Reshaping a Minibinder Against an Aureimonas Protein

The target is a putative restriction endonuclease domain-containing protein from Aureimonas, or possibly one domain of it.

Target sequence: MNVQSRGIDEAQKMSIEGFFRWADGLDARYELVDGVPRLQPWVRRSHSLIAGNIAFALQTQLDRSRYAVHQGDFAISTGPNSIRYADVLVEPRGASLDERTADAAILLVEILSPSTMHVDFGPKAQEYLALPGLDTYLIVDADRRRVWKWSRDAEGDWPDDPLCMEDDNSEVILNAVGARLSFQDIYRDVR

Its site spans a helix, several strands and the adjoining loops, and mixes aromatic and aliphatic side chains with charged ones. The starting design is a 63-residue minibinder that meets this surface with two helices. All structures and binding effects here are computed, not measured, and may be mistaken.

Starting binder: MSASKLFRSALLIMISFFEDHEDYANDDYIEEAVEDLYEDFSENVSEEEFEEALEEYEERRRR

Structure prediction before any mutation:
């Protein structure tokens, strides 16, 4: 499908259910944004390795009876006709194993690509920070040791700006799930 | 979080990113990314707010 303009032609919009039917069998991967499919770029080795490092660190630390960790291939619904495939998604366990989307996420992680950074800091941030169950949104730089973190404060509110962590001794503290991600964990064998 | 605060935060982070990654950035990519960001926020960010943020971005690029 050729997507020329954002949300202008209501007749070309699709539901989440229609999106999955349309996407089955395609050679490429898409997200759905207000009913409009958006092509996802292929990832570099550094991106893939960082995602794996984060997922592994979480799987070793999280209570697996309470949390499930997904790596890039499971969608989160961010609106009635919107889904995203975060690079790492942590959700509460207990939903049916037959479902194709998470209804809630506690942690979402995006690994930065220069060609899509405006999406990660723009519309994805808007969508994710609006999710009522989300505690933390991480954007992870693949080319430098650097992480941006939005976390809800004690009153459940989001800060105006993300915390930017660049110190090699930094840890990403994830109190909502009882985990800590050191930069050594995140960037092992990459940076 | 207000849309205008998120837009300003995103734009300034993009400035910092391109300053650190000169090998990846070129003016066409930067301009397209800024335009795409503004289009995503255009219903919630005034033209004046956009122009002020863009002037700050352009001044930072020239330093």
């Amino acid at each position: 499908m050729n997507v020329q303009s954002r949300g202008i032609d209501e007749a070309q919009k699709m539901s989440i259910e229609g999106f999955f039917r349309w996407a089955d069998g395609l050679d490429a991967r898409y997200e759905l944004v207000d009913g409009v499919p958006r092509l996802q770029p292929w990832v570099r080795r550094s991106h893939s390795l960082i995602a794996g490092n984060i997922a592994f660190a979480l799987q070793t630390q999280l209570d697996r009876s309470r949390y499930a960790v997904h790596q890039g291939d499971f969608a989160i619904s961010t609106g009635p006709n919107s889904i995203r495939y975060a690079d790492v998604l942590v959700e509460p366990r207990g939903a049916s194993l037959d479902e194709r989307t998470a209804d809630a996420a506690i942690l979402l992680v995006e690994i930065l690509s220069p060609s899509t950074m405006h999406v990660d800091f723009g519309p994805k941030a808007q969508e994710y920070l609006a999710l009522p169950g989300l505690d933390t949104y991480l954007i992870v730089d693949a080319d430098r040791r650097r992480v941006w973190k939005w976390s809800r404060d004690a009153e459940g509110d989001w800060p105006d700006d993300p915390l930017c962590m660049e110190d090699d001794n930094s840890e990403v503290i994830l109190n909502a799930v009882g985990a800590r991600l050191s930069f050594q964990d995140i960037y092992r064998d990459v940076r | 979080m207000s849309a205008s605060k998120l837009f300003r935060s995103a734009l300034l982070i993009m400035i910092s990113f391109f300053e650190d990654h000169e090998d990846y950035a070129n003016d066409d990519y930067i301009e397209e990314a800024v335009e795409d960001l503004y289009e995503d926020f255009s219903e919630n960010v005034s033209e004046e707010e956009f122009e002020e943020a863009l002037e700050e971005y352009e001044e930072r690029r020239r330093r």

Step 1 places two tryptophans in the binder's first helix. Introduced into the starting design, S16W/F17W produces no net change in predicted binding. Binder S16 has no stable contact, whereas W16 lies against target R146 and W148. W17 keeps the phenylalanine's contacts with target L112, P114 and M117, adding W148 and a hydrogen bond to D141. The extra contacts bring no evident benefit, and the starting design remains the current lead.

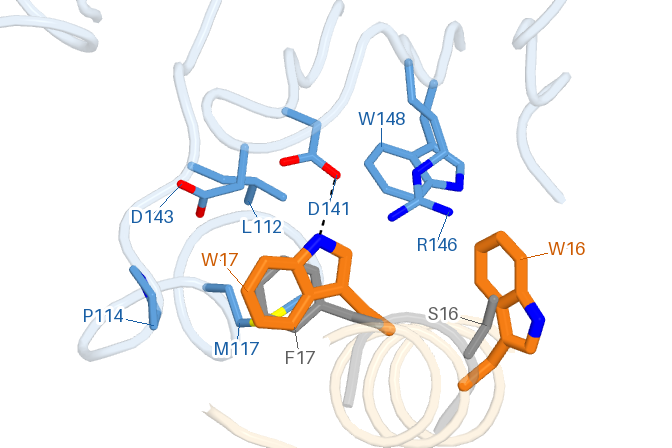
S16W/F17W near target P114, M117, D141, R146 and W148, with old side chains gray, new ones orange and target residues blue. Only one of the repeated predictions is pictured each time, with dashes for its possible hydrogen bonds; the text follows the consensus of the predictions, so the two can differ.

In step 2, modelled binding by the S16D/F17I variant surpasses that of the current lead. D16, like the serine, has no steady partner. I17 keeps target M117 but trades L112 and P114 for F121 and W148. The compact, branched side chain may suit this aromatic patch, although the aspartate could also contribute. Both replacements are carried forward.

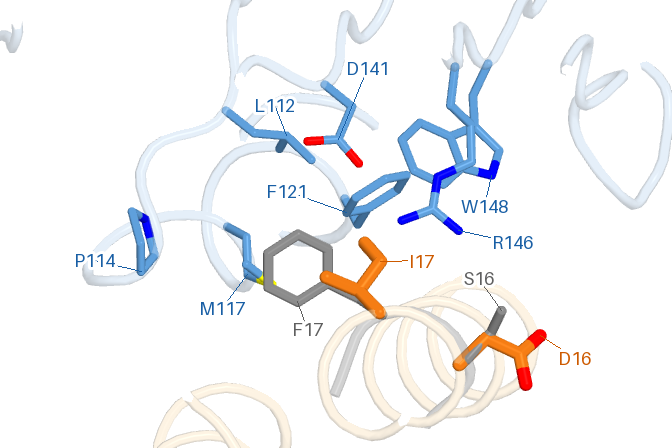
S16D/F17I beside target M117, F121, R146 and W148.

In step 3, computed binding, given L6I/I13V, stays level. Binder position 6 keeps target A125 and Q126 while exchanging W150 for G122. The shorter V13 retains target F121 and W148 but no longer reaches P162. These first-helix positions appear to tolerate modest aliphatic changes, and the current lead stands.

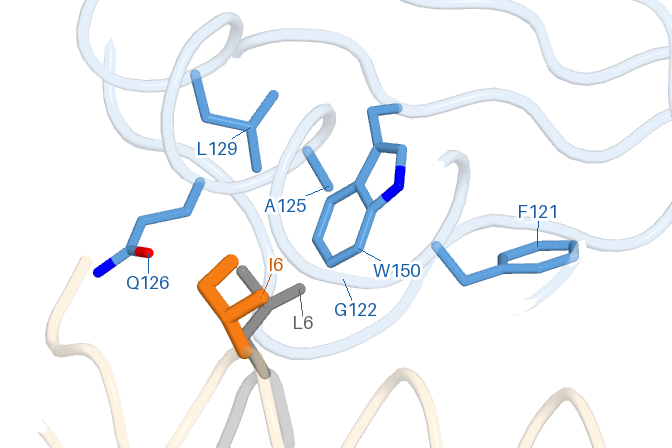
L6I with target G122, A125, Q126 and W150.

For the K5L/M14K variant of step 4, predicted affinity relative to the current lead holds steady. L5 still touches target D160 but cannot form the lysine's salt bridge. Binder position 14 keeps target M117 and moves from H118 to F121. Nearby contacts rearrange, with binder M1 and L6 gaining target L129, so gains and losses may cancel. Neither replacement is kept.

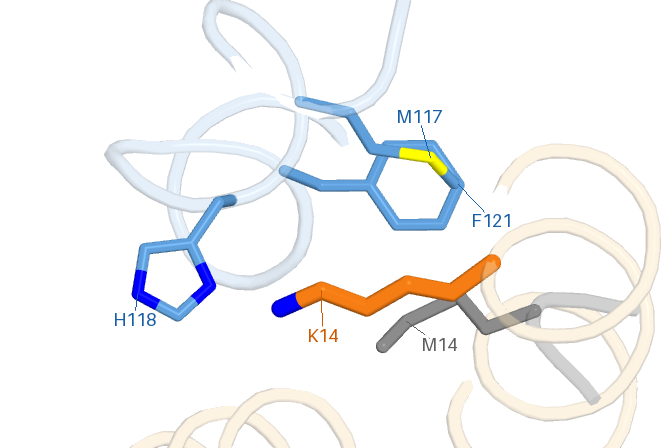
M14K next to target M117, H118 and F121.

Given M1K/D20A in step 5, binding is expected to be greatly diminished. The binder's terminal methionine rests on target W150 and D160, while lysine finds no lasting contact. In the first helix, D20 forms salt bridges with target R144 and R146, whereas alanine only grazes R144. Losing either the nonpolar packing or the charge pairing could explain the result, and the pair is discarded.

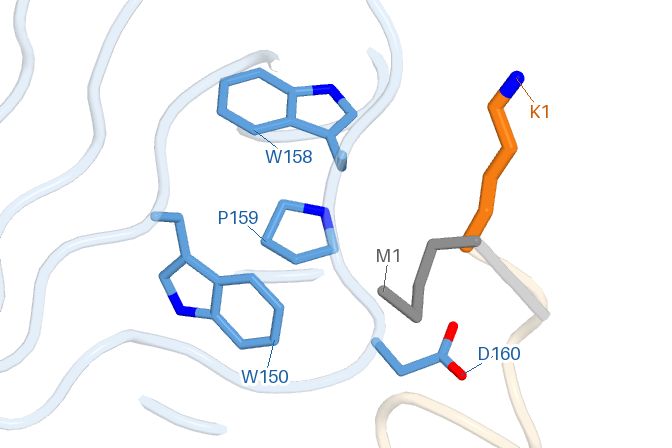
M1K near target W150, W158 and D160.

Step 6 turns to the second helix, and what Y29N/F41H does to predicted binding is weaken it. N29 gives up the tyrosine's faint contact with target P114. H41 sits against target G122 just as phenylalanine does, but a more polar ring may cover this glycine surface less favorably. The current lead is retained.

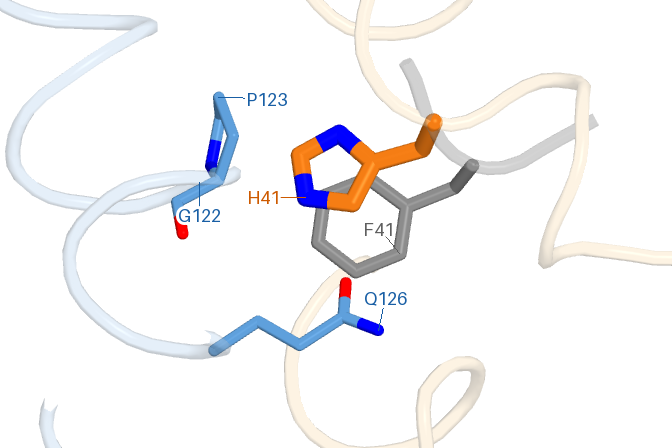
F41H facing target G122, P123 and Q126.

Introduced into the current lead in step 7, A3G/F18L produces no net change in computed binding. G3 loses a marginal contact with target Q126, and L18 takes over the phenylalanine's packing against target M117. Binder H21 gains contact with target P114 and a hydrogen bond to D143. An aromatic ring seems dispensable at position 18, but the pair is not adopted.

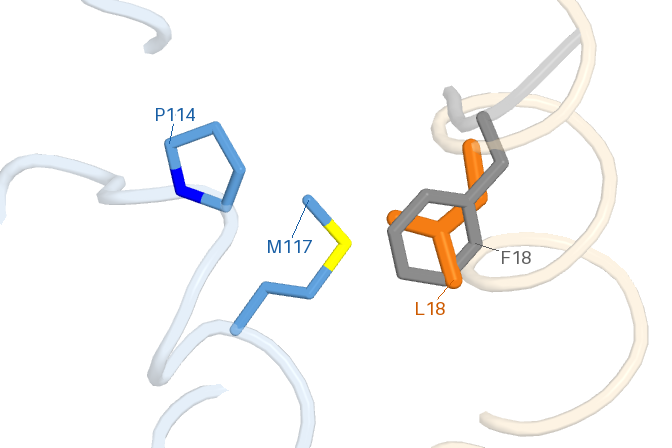
F18L alongside target P114 and M117.

In step 8, modelled binding by the Y29H/F41H variant trails that of the current lead by a wide margin. H29 loses the light touch on target P114, H41 stays on target G122, and binder M1 leaves target W150. Both variants containing F41H have now fared poorly, which casts suspicion on it without separating it from position 29. This pair is also set aside.

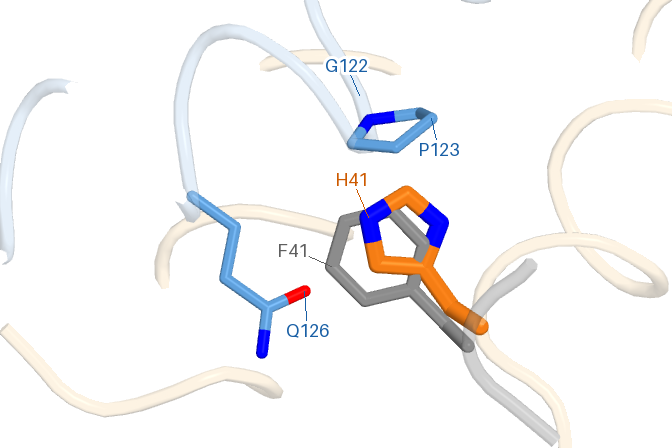
F41H with target G122, P123 and Q126 nearby.

In step 9, predicted binding, given L6F/M14R, drops sharply. In the current lead, L6 lies against target A125, Q126 and W150, and M14 against target M117 and H118. The variant cannot be placed reliably on the target, so there are no new contacts to interpret. Crowding by the larger side chains is only a possibility. Neither is kept.

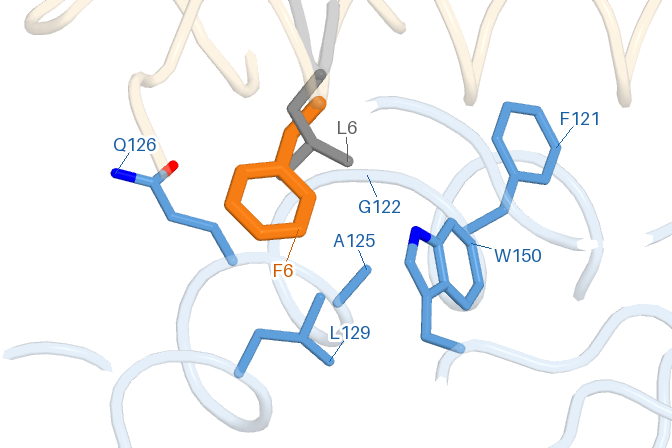
L6F among target A125, Q126, L129 and W150.

For the Y29H/D36S variant of step 10, computed affinity stays level, and the current lead is unchanged. H29 again loses target P114, while S36, also in the second helix, preserves the aspartate's contact with target H118. Because Y29H is tolerated here, F41H becomes the likelier cause of the losses in steps 6 and 8.

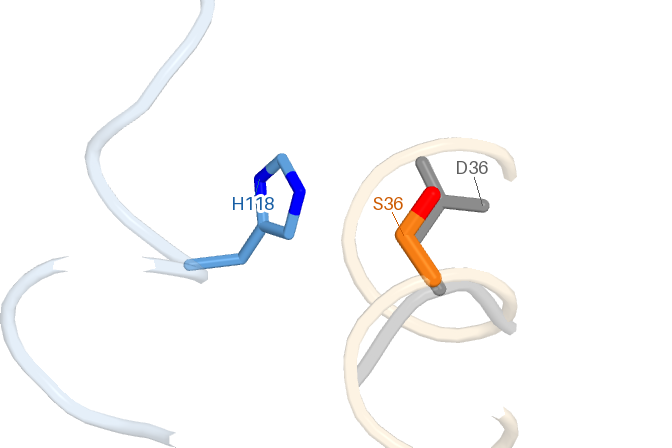
D36S beside target H118.

Given K5G/L6Y in step 11, the expected binding is much diminished. G5 loses the salt bridge and all steady contact with target D160. Y6 keeps target A125 and Q126 but exchanges W150 for L129, and binder M1 loses W150 too. Glycine may loosen the helix, and a ring at position 6 may fit poorly, consistent with step 9. The variant is dropped.

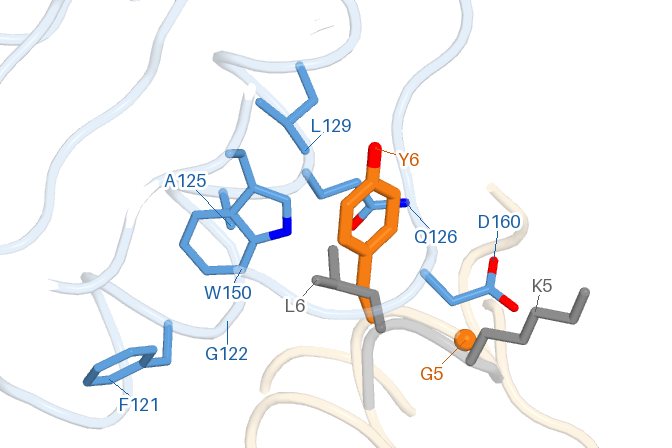
K5G/L6Y near target A125, Q126, L129, W150 and D160.

In step 12, the predicted effect of S9R/A10V is to weaken binding severely. Binder S9 hydrogen bonds to target D161, and A10 touches target F121. The variant yields no trustworthy bound arrangement, so contacts cannot explain the loss. Arginine may be too long here, or the beta-branched valine may sit awkwardly in the helix. The current lead stands.

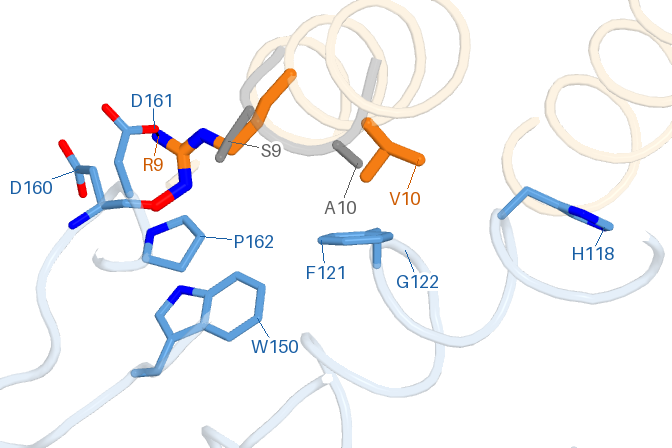
S9R/A10V with target F121, W150, D161 and P162.

Introduced into the current lead in step 13, K5L/Y24R produces a loss in modelled binding. L5 gives up the salt bridge and only brushes target D160. In the binder's loop, Y24 packs against target P114 and hydrogen bonds to D143, while arginine does neither, and binder H21 also loses D143. Since K5L is tolerated in step 4, the loop replacement is the stronger suspect. Neither is retained.

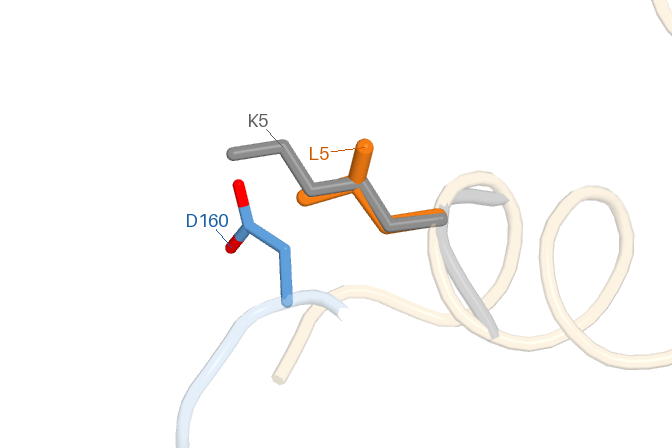
K5L next to target D160.

In step 14, predicted binding by the S9K/Y24D variant falls far behind that of the current lead. K9 replaces the serine's hydrogen bond to target D161 with a salt bridge and also touches D160. D24 loses the tyrosine's contacts with target P114 and D143, and may be repelled by the latter. Binder Y29 and F41 gain target P114 and P123, respectively. The missing tyrosine, a long side chain at position 9, or both may outweigh these gains, and the pair is rejected.

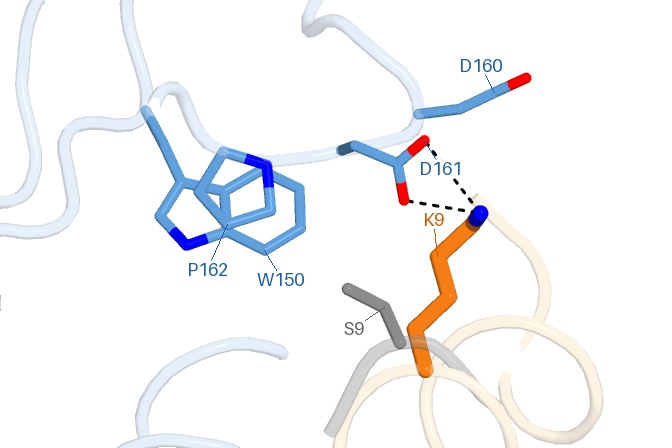
S9K near target D160, D161 and P162.

In step 15, computed binding, given A10L/F18L, rises substantially. Where alanine touches only target F121, L10 also reaches A125 and W150. Binder position 18 moves from target M117 to P114 as the whole binder shifts. Binder L6 trades target A125 for L129, I13 trades target P162 for I139, S9 gains target P162, and M14 leaves target H118. F18L makes no evident difference in step 7, which suggests that leucine filling hydrophobic space at position 10 matters more, although the two may cooperate. Both are carried forward.

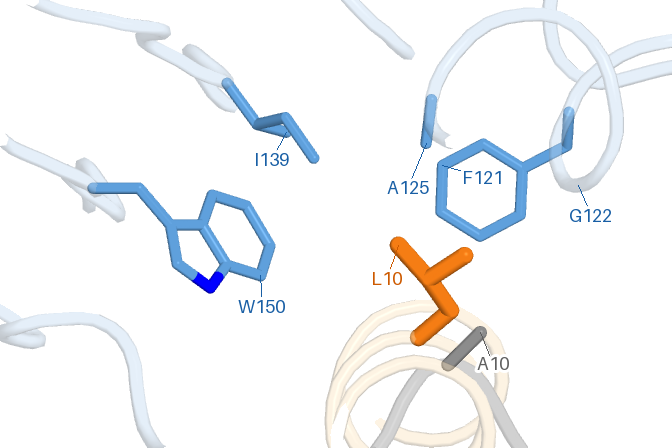
A10L among target F121, A125, I139 and W150.

The best design overall is therefore A10L/S16D/F17I/F18L. It is predicted to bind far better than the starting design, and its interface is modelled with confidence.

Final binder: MSASKLFRSLLLIMIDILEDHEDYANDDYIEEAVEDLYEDFSENVSEEEFEEALEEYEERRRR

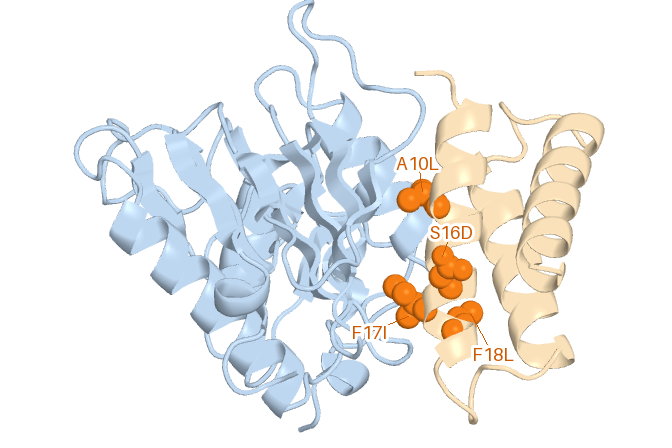
The final complex, with the target pale blue, the binder pale orange and the side chains of A10L/S16D/F17I/F18L as orange spheres.

The predictions favor a binder whose first helix presents a largely aliphatic face. Binder L6, L10 and I13 cover the target patch formed by F121, A125, L129, I139, W148 and W150, while binder M14, I17 and L18 extend the packing toward target M117 and P114. Around this core, the favored binder residues are methionine at position 1 against target W150, a small serine at 9, aspartate at 20 for target R144 and R146, tyrosine at 24 on target P114, and phenylalanine at 41 over target G122.

Because the replacements come in pairs, the cautions are inferences. The predictions disfavor variants with glycine at binder position 5, aromatic rings at 6, long basic side chains at 9, charges at 24 or histidine at 41, as well as the joint loss of M1 and D20. Added bulk or a new salt bridge does not by itself ensure better predicted binding, and the gains come with medium-sized aliphatic side chains set against the target's aromatic surface.